# Side-chain substitutions in a minibinder against a Pseudanabaena 2OG-Fe(II) oxygenase

A cysteine lies midway along a strand of the target, a 2OG-Fe(II) oxygenase from Pseudanabaena, with arginines and aromatic residues nearby. An 88-residue minibinder is modelled against this site. All structures and outcomes here are computed predictions, not laboratory measurements.

Target: MNNTIDVLQSISILPYKSPRKETVRCYARRFNCFPVDELTQLAQKILDSPYLGTSQLSDGFASTQGFSVIFRKEGIPTVIEHFPELSTYLNTALKSLCNAFYLNILILTEGSCVTEHIDCSICEYFQELVSPRLVSVLYVQVPEDMQGGQLVLSLDSEEIAIIKPQENMLLHFLGSLTHRVQSVQASQPRISIVCEQYHLEEEWLVQVPLFAIKSGAL

Starting binder: MEFEVRLTESPEFGLVYLTVRMRGKNLAPFAEKVKKALEEELADAIDNGASDEKIEEIIENLEFIEDLIEDARENPDKKYELTLIYRK

The predicted pose of the binder on its target:
């Protein structure tokens, strides 16, 4: 029986309910998303990848390492064929209503950060500014000694959330949110998969590769 | 614990947070209620002649909640946290 809704109704009368019906934004997290050994294998495959290099994303990613996989929904089988280690992630994180994806492997090391931005990576293909419908972040490896590395979400220059990375956590947030990653202090890499998920009109969708790999720079 | 509900305020951000932690089987019907509240918010905004920007903001929130409902139904035993953010 669904008692959660009844309980929430009974306790949610207090101050935010009073004159306010205005929701600013929301985000959601899912914990312990992968079996631990699958997550460990995924981390190892990422660290051993021949595609790693300096991130080829916007200048705000200049201190990060990684690579990108760009694909349309129909390209998912091809992504799985090339990256079987991503199969569980793709089945877990991708939304059925989205039709184009810009998946980023993102590695931060000592001193790395990501400066404030709105994701728009797929727009390189068609010269139109389009925000993702949502952004999905899996924290593949979070060193126990790590300091910093929080994801800061902003709307209209106002910081609305500070989210601490947790290993094996899947985070979803609206793609229209501005965000940054605070500087990392850690002895081992912080590894995440950051997928920009889009719903593109056909005019733009046909300009996105069915499948492409964009290696990091040497 | 089957679920957890927290209401917190952030003086630094000028915001109010409603956070729920529950498994997907419970989150889906809760998120359906959030969706209904957002649909009412949208209807009120349209009826009161709100700006296109305001209407689009509500639609974005609705779309996020709709995606979450689908996700939670497909993962009934997974533990979720949903945070709803309101302006003071």
């Amino acid at each position: 029986m669904n008692n959660t809704i009844d309980v929430l109704q009974s306790i949610s009368i207090l101050p935010y309910k009073s004159p306010r019906k205005e929701t600013v934004r929301c985000y959601a997290r899912r914990f312990n998303c992968f079996p631990v050994d699958e997550l460990t294998q995924l981390a190892q495959k990422i660290l051993d990848s021949p595609y790693l290099g300096t991130s080829q994303l916007s200048d705000g990613f200049a201190s990060t390492q990684g690579f990108s996989v760009i694909f349309r929904k129909e390209g998912i089988p091809t992504v799985i064929e090339h990256f079987p280690e991503l199969s569980t992630y793709l089945n877990t994180a991708l939304k059925s209503l989205c039709n184009a994806f810009y998946l980023n492997i993102l590695i931060l090391t000592e001193g790395s950060c990501v400066t404030e931005h709105i994701d728009c990576s797929i727009c390189e293909y068609f010269q139109e500014l389009v925000s993702p419908r949502l952004v999905s972040v899996l924290y593949v490896q979070v060193p126990e000694d790590m300091q910093g590395g929080q994801l800061v979400l902003s709307l209209d220059s106002e910081e609305i959330a500070i989210i601490k990375p947790q290993e094996n956590m899947l985070l979803h947030f609206l793609g229209s949110l501005t965000h940054r990653v605070q500087s990392v202090q850690a002895s081992q890499p912080r590894i995440s998969i950051v997928c920009e998920q889009y719903h593109l009109e056909e005019e733009w969708l046909v300009q996105v590769p069915l499948f492409a790999i964009k290696s990091g720079a040497l | 614990m089957e679920f957890e509900v927290r209401l917190t305020e952030s003086p630094e951000f000028g915001l109010v947070y409603l956070t729920v932690r529950m498994r997907g089987k419970n989150l889906a019907p809760f998120a359906e209620k959030v969706k209904k509240a957002l649909e009412e918010e949208l209807a009120d905004a349209i009826d009161n002649g709100a700006s296109d920007e305001k209407i689009e903001e509500i639609i974005e929130n609705l779309e996020f909640i709709e995606d979450l409902i689908e996700d939670a139904r497909e993962n009934p035993d997974k533990k979720y946290e949903l945070t709803l953010i309101y302006r003071k």

The binder's third strand pairs with the target strand carrying Cys26, and its second helix lies alongside. Each round makes substitutions in the binder and is compared with the best design so far.

## Round 1: asparagine 26 to aspartate

The modelled interface improves, and the substitution is kept. Both side chains, in the binder's first helix, only graze target Thr4. Elsewhere, binder Phe3 gains contact with target Thr4 and binder Glu60 with target Leu174, so any benefit may be indirect.

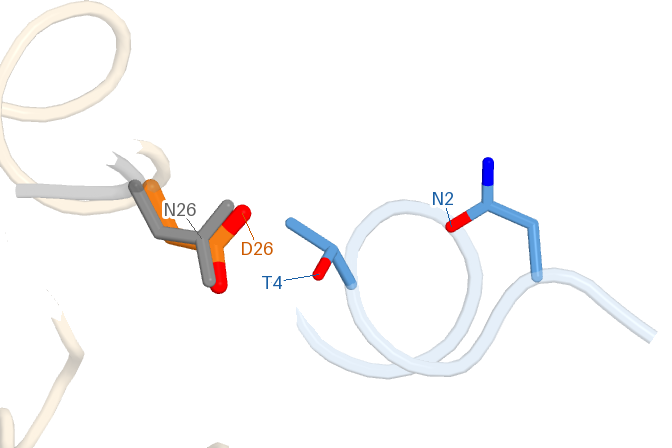
Asparagine 26 to aspartate near target Asn2 and Thr4, with the old side chain gray, the new one orange and target residues blue. The close-ups each come from a single predicted structure, whose polar contacts are dashed; the description keeps to bonds found in a majority of the models.

## Round 2: lysine 79 to methionine

This variant is inferior by the score and is dropped. Binder Lys79, in the third strand, forms a backbone hydrogen bond with target Phe31, whereas methionine only skims Arg30 and Phe31. Methionine has the same backbone groups, so the loss may reflect a local shift.

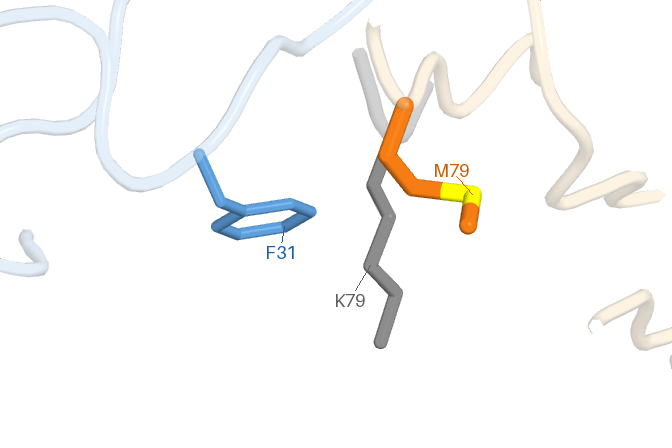
Lysine 79 to methionine beside target Phe31.

## Round 3: asparagine 61 to aspartate

The substitution is predicted to diminish binding greatly and is discarded. In the second helix, binder Asn61 hydrogen-bonds to the backbone of target Val24. Aspartate trades this for a salt bridge with target Arg25, and binder Glu57 loses its backbone hydrogen bond to that arginine. The position probably needs the amide's hydrogen-bond donor, which a carboxylate lacks.

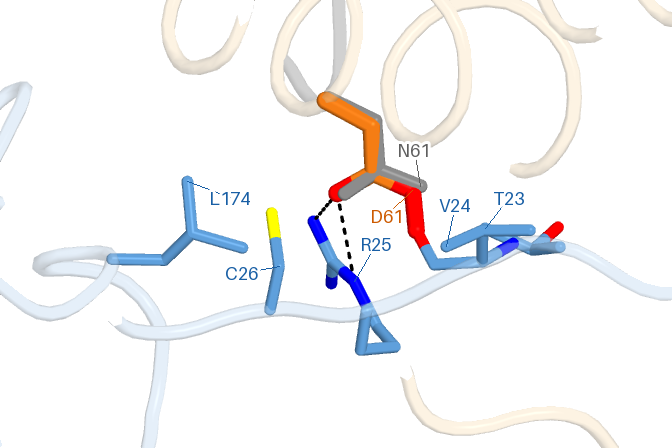
Asparagine 61 to aspartate near target Val24, Arg25 and Cys26.

## Round 4: phenylalanine 3 to tyrosine, tyrosine 80 to lysine, threonine 83 to methionine

The modelled interface deteriorates sharply, and the set is rejected. Beforehand, binder Phe3 rests against target Thr4 and Val7, Tyr80 hydrogen-bonds to target Arg30, and Thr83 pairs with target Tyr27. The variant cannot be placed reliably, so its contacts are unknown and no single substitution can be blamed.

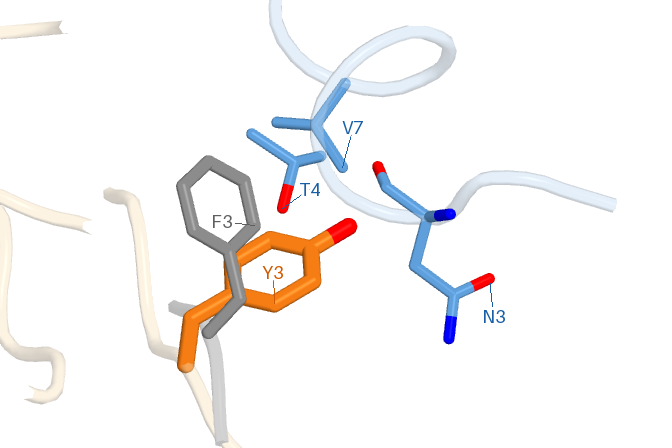
Phenylalanine 3 to tyrosine, laid onto the earlier design's pose, near target Asn3, Thr4 and Val7.

## Round 5: phenylalanine 13 to lysine

Lysine is superior by the score and is carried forward. Phenylalanine in this binder loop leans on target Glu158, while lysine hydrogen-bonds to the backbone of Glu159. A flexible, positive side chain plausibly suits this acidic stretch better than a nonpolar ring.

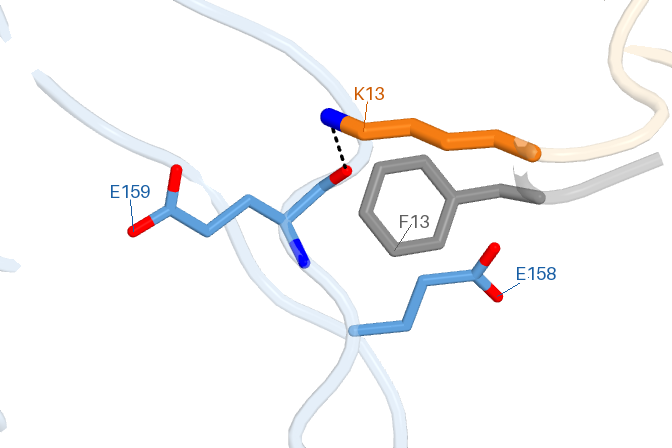
Phenylalanine 13 to lysine beside target Glu158 and Glu159.

## Round 6: proline 29 to isoleucine, lysine 78 to alanine, lysine 79 to methionine

Together these are predicted to boost binding, and all are kept. In the first helix, Ile29 reaches target Leu8, where proline had no stable contact. Ala78 removes a positive loop charge next to target Arg30. Position 79 makes only glancing contact before and after. Added nonpolar contact and reduced repulsion may both help, and methionine, unfavorable alone, is tolerated in this combination.

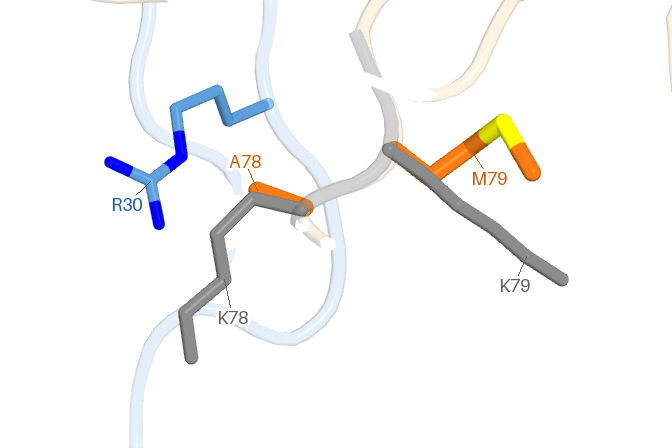
Lysine 79 to methionine and lysine 78 to alanine near target Arg30.

## Round 7: tyrosine 86 to leucine

The score is essentially unchanged, so tyrosine stays. Either residue in the third strand lies against target Lys21 and Thr23, suggesting that this contact needs neither the ring nor its hydroxyl.

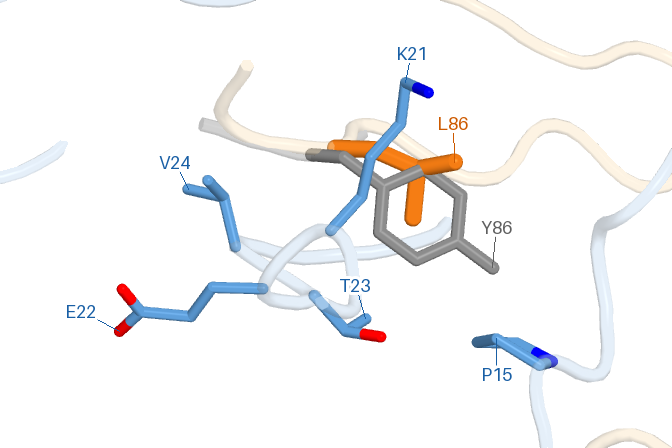
Tyrosine 86 to leucine near target Lys21, Glu22 and Thr23.

## Round 8: phenylalanine 3 to methionine, valine 5 to alanine, leucine 15 to tyrosine, glutamate 81 to tyrosine

The modelled interface holds about level, and none is adopted. Met3 extends its contact from target Val7 to Thr4 and Leu8, while Ala5 meets Val7 instead of Ile11. Tyr15 adds a hydrogen bond to target Glu158. Tyr81 keeps the backbone pairing with target Arg29 but forfeits the salt bridge. Gains and losses may cancel.

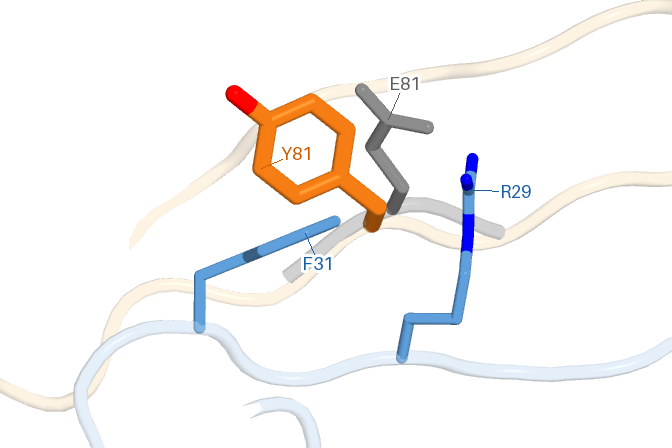
Glutamate 81 to tyrosine beside target Arg29 and Phe31.

## Round 9: lysine 33 to glutamate

Predicted binding is about the same, and lysine remains. Both residues touch target Leu8 from the first helix, presumably through their aliphatic stems, so the terminal charge seems to matter little.

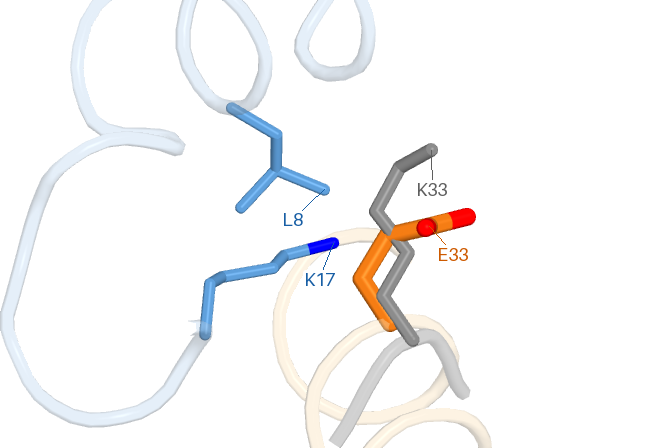
Lysine 33 to glutamate near target Leu8 and Lys17.

## Round 10: aspartate 71 to serine

Serine is inferior by the score and is not retained. Binder Asp71, in the second helix, forms salt bridges with target Arg30 and Lys95. Short, neutral serine hardly reaches either, which suggests that this basic pair favors an acidic partner.

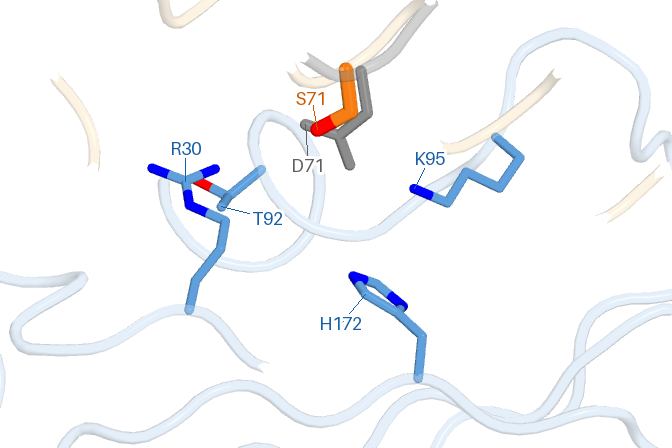
Aspartate 71 to serine near target Arg30, Lys95 and His172.

## Round 11: isoleucine 85 to valine

The modelled interface deteriorates, so isoleucine stays. Valine preserves the third strand's backbone hydrogen bonds with target Val24 and Arg25 but loses side-chain contact with both and with Ile160. Being one carbon shorter, it probably leaves this space underfilled.

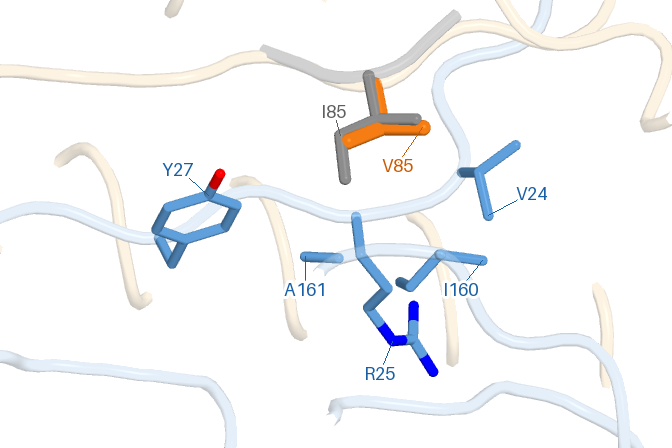
Isoleucine 85 to valine among target Val24, Arg25, Tyr27 and Ile160.

## Round 12: phenylalanine 3 to isoleucine, glutamate 53 to lysine, lysine 54 to arginine, aspartate 71 to glutamate

The combination is superior by the score and becomes the best design so far. Ile3 touches target Thr4 as well as Val7. In the second helix, Lys53 turns a like-charge pairing with target Asp156 into a salt bridge. Arg54 gives up a salt bridge with target Glu22 but hydrogen-bonds to the Thr23 backbone. The longer Glu71 keeps both salt bridges and adds a hydrogen bond to target His172. Better charge matching may contribute, but no substitution is tested alone.

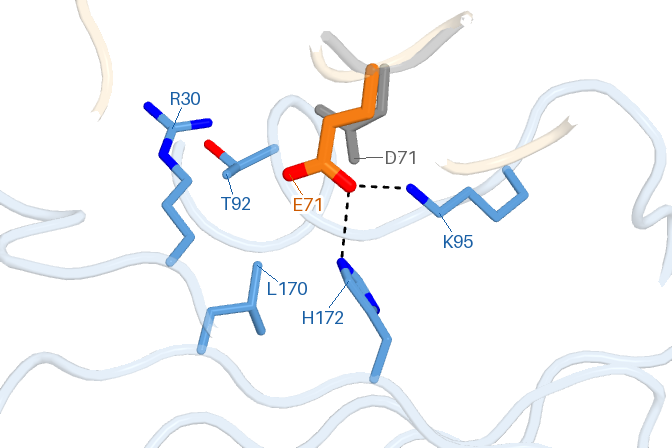
Aspartate 71 to glutamate near target Arg30, Lys95 and His172.

## Round 13: arginine 6 to histidine, leucine 15 to proline, phenylalanine 64 to tyrosine, asparagine 75 to glutamine

This set is predicted to diminish binding and is dropped. His6 removes a positive charge near target Arg29, but Pro15 loses contact with target Ile160 and Gln75 loses a hydrogen bond to target Arg30. Tyr64 keeps most of phenylalanine's contacts and adds hydrogen bonds to the backbone of target Ala28 and His172. Proline may disturb the binder's second strand, although the cause is not isolated.

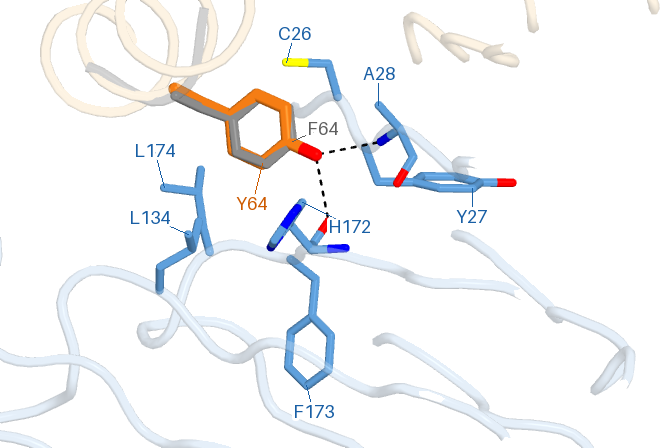
Phenylalanine 64 to tyrosine among target Cys26, Ala28, His172 and Leu174.

## Round 14: arginine 87 to lysine

The variant is comparable by the score, and arginine is retained. Lysine keeps the third strand's backbone hydrogen bond with target Glu22 but loses the Val24 contact and the Glu158 salt bridge. Those side-chain interactions appear to contribute little.

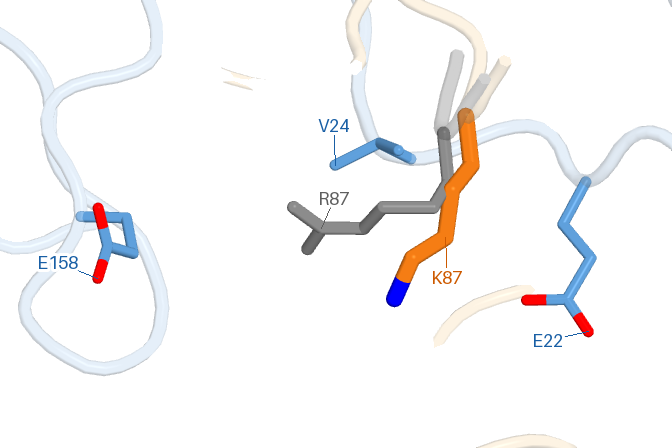
Arginine 87 to lysine near target Glu22, Val24 and Glu158.

## Round 15: glutamate 41 to arginine, phenylalanine 64 to valine, leucine 68 to arginine

The modelled interface deteriorates severely, and the set is rejected. Binder Phe64 fills a broad patch formed by target Cys26, Tyr27, Ala28, Leu134, His172, Phe173 and Leu174, of which valine reaches only Cys26 and Leu174. Arg41 exchanges hydrogen bonds with target Thr23 for one to the Lys21 backbone, and Arg68 brings positive charge near target Lys95. Lost packing and added repulsion are plausible causes that cannot be separated.

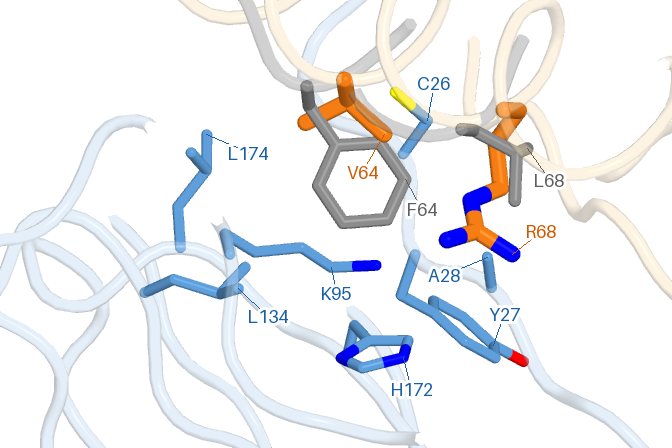
Phenylalanine 64 to valine and leucine 68 to arginine near target Cys26, Ala28, Lys95 and Leu174.

## The resulting design

The best design overall comes from round 12 and carries the substitutions of rounds 1, 5, 6 and 12. It is far superior to the start by the score, and its interface is predicted with confidence.

Final binder: MEIEVRLTESPEKGLVYLTVRMRGKDLAIFAEKVKKALEEELADAIDNGASDKRIEEIIENLEFIEDLIEEARENPDAMYELTLIYRK

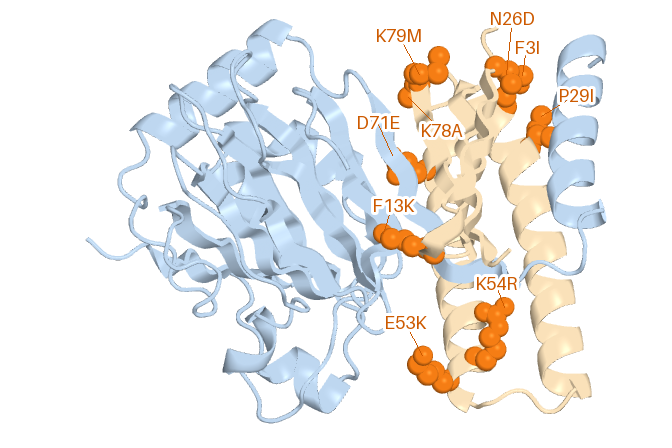
The final complex, with the target pale blue, the binder pale orange and side chains that differ from the start as orange spheres.

## What the predictions favor

The predictions favor a binder strand, residues 79 to 87, paired with target Glu22 to Phe31. Single substitutions support an amide at binder position 61 for the target Val24 backbone, isoleucine at 85 against target Ile160, an acid at 71 between target Arg30 and Lys95, and lysine at 13 beside target Glu159. Aspartate at 26 is also favored, for unclear reasons.

Evidence from combined substitutions is less certain. It points to a large aromatic residue at binder position 64 over target Cys26 and Leu174, a nonpolar one at 29 against target Leu8, and a positive one at 53 facing target Asp156. Positions 33, 86 and 87 tolerate the alternatives tried.

The changes to avoid are aspartate at 61, loss of the acid at 71 and a smaller side chain at 85. Shrinking position 64, placing proline in the second strand and adding positive charge near target Arg30 or Lys95 are probably unfavorable too.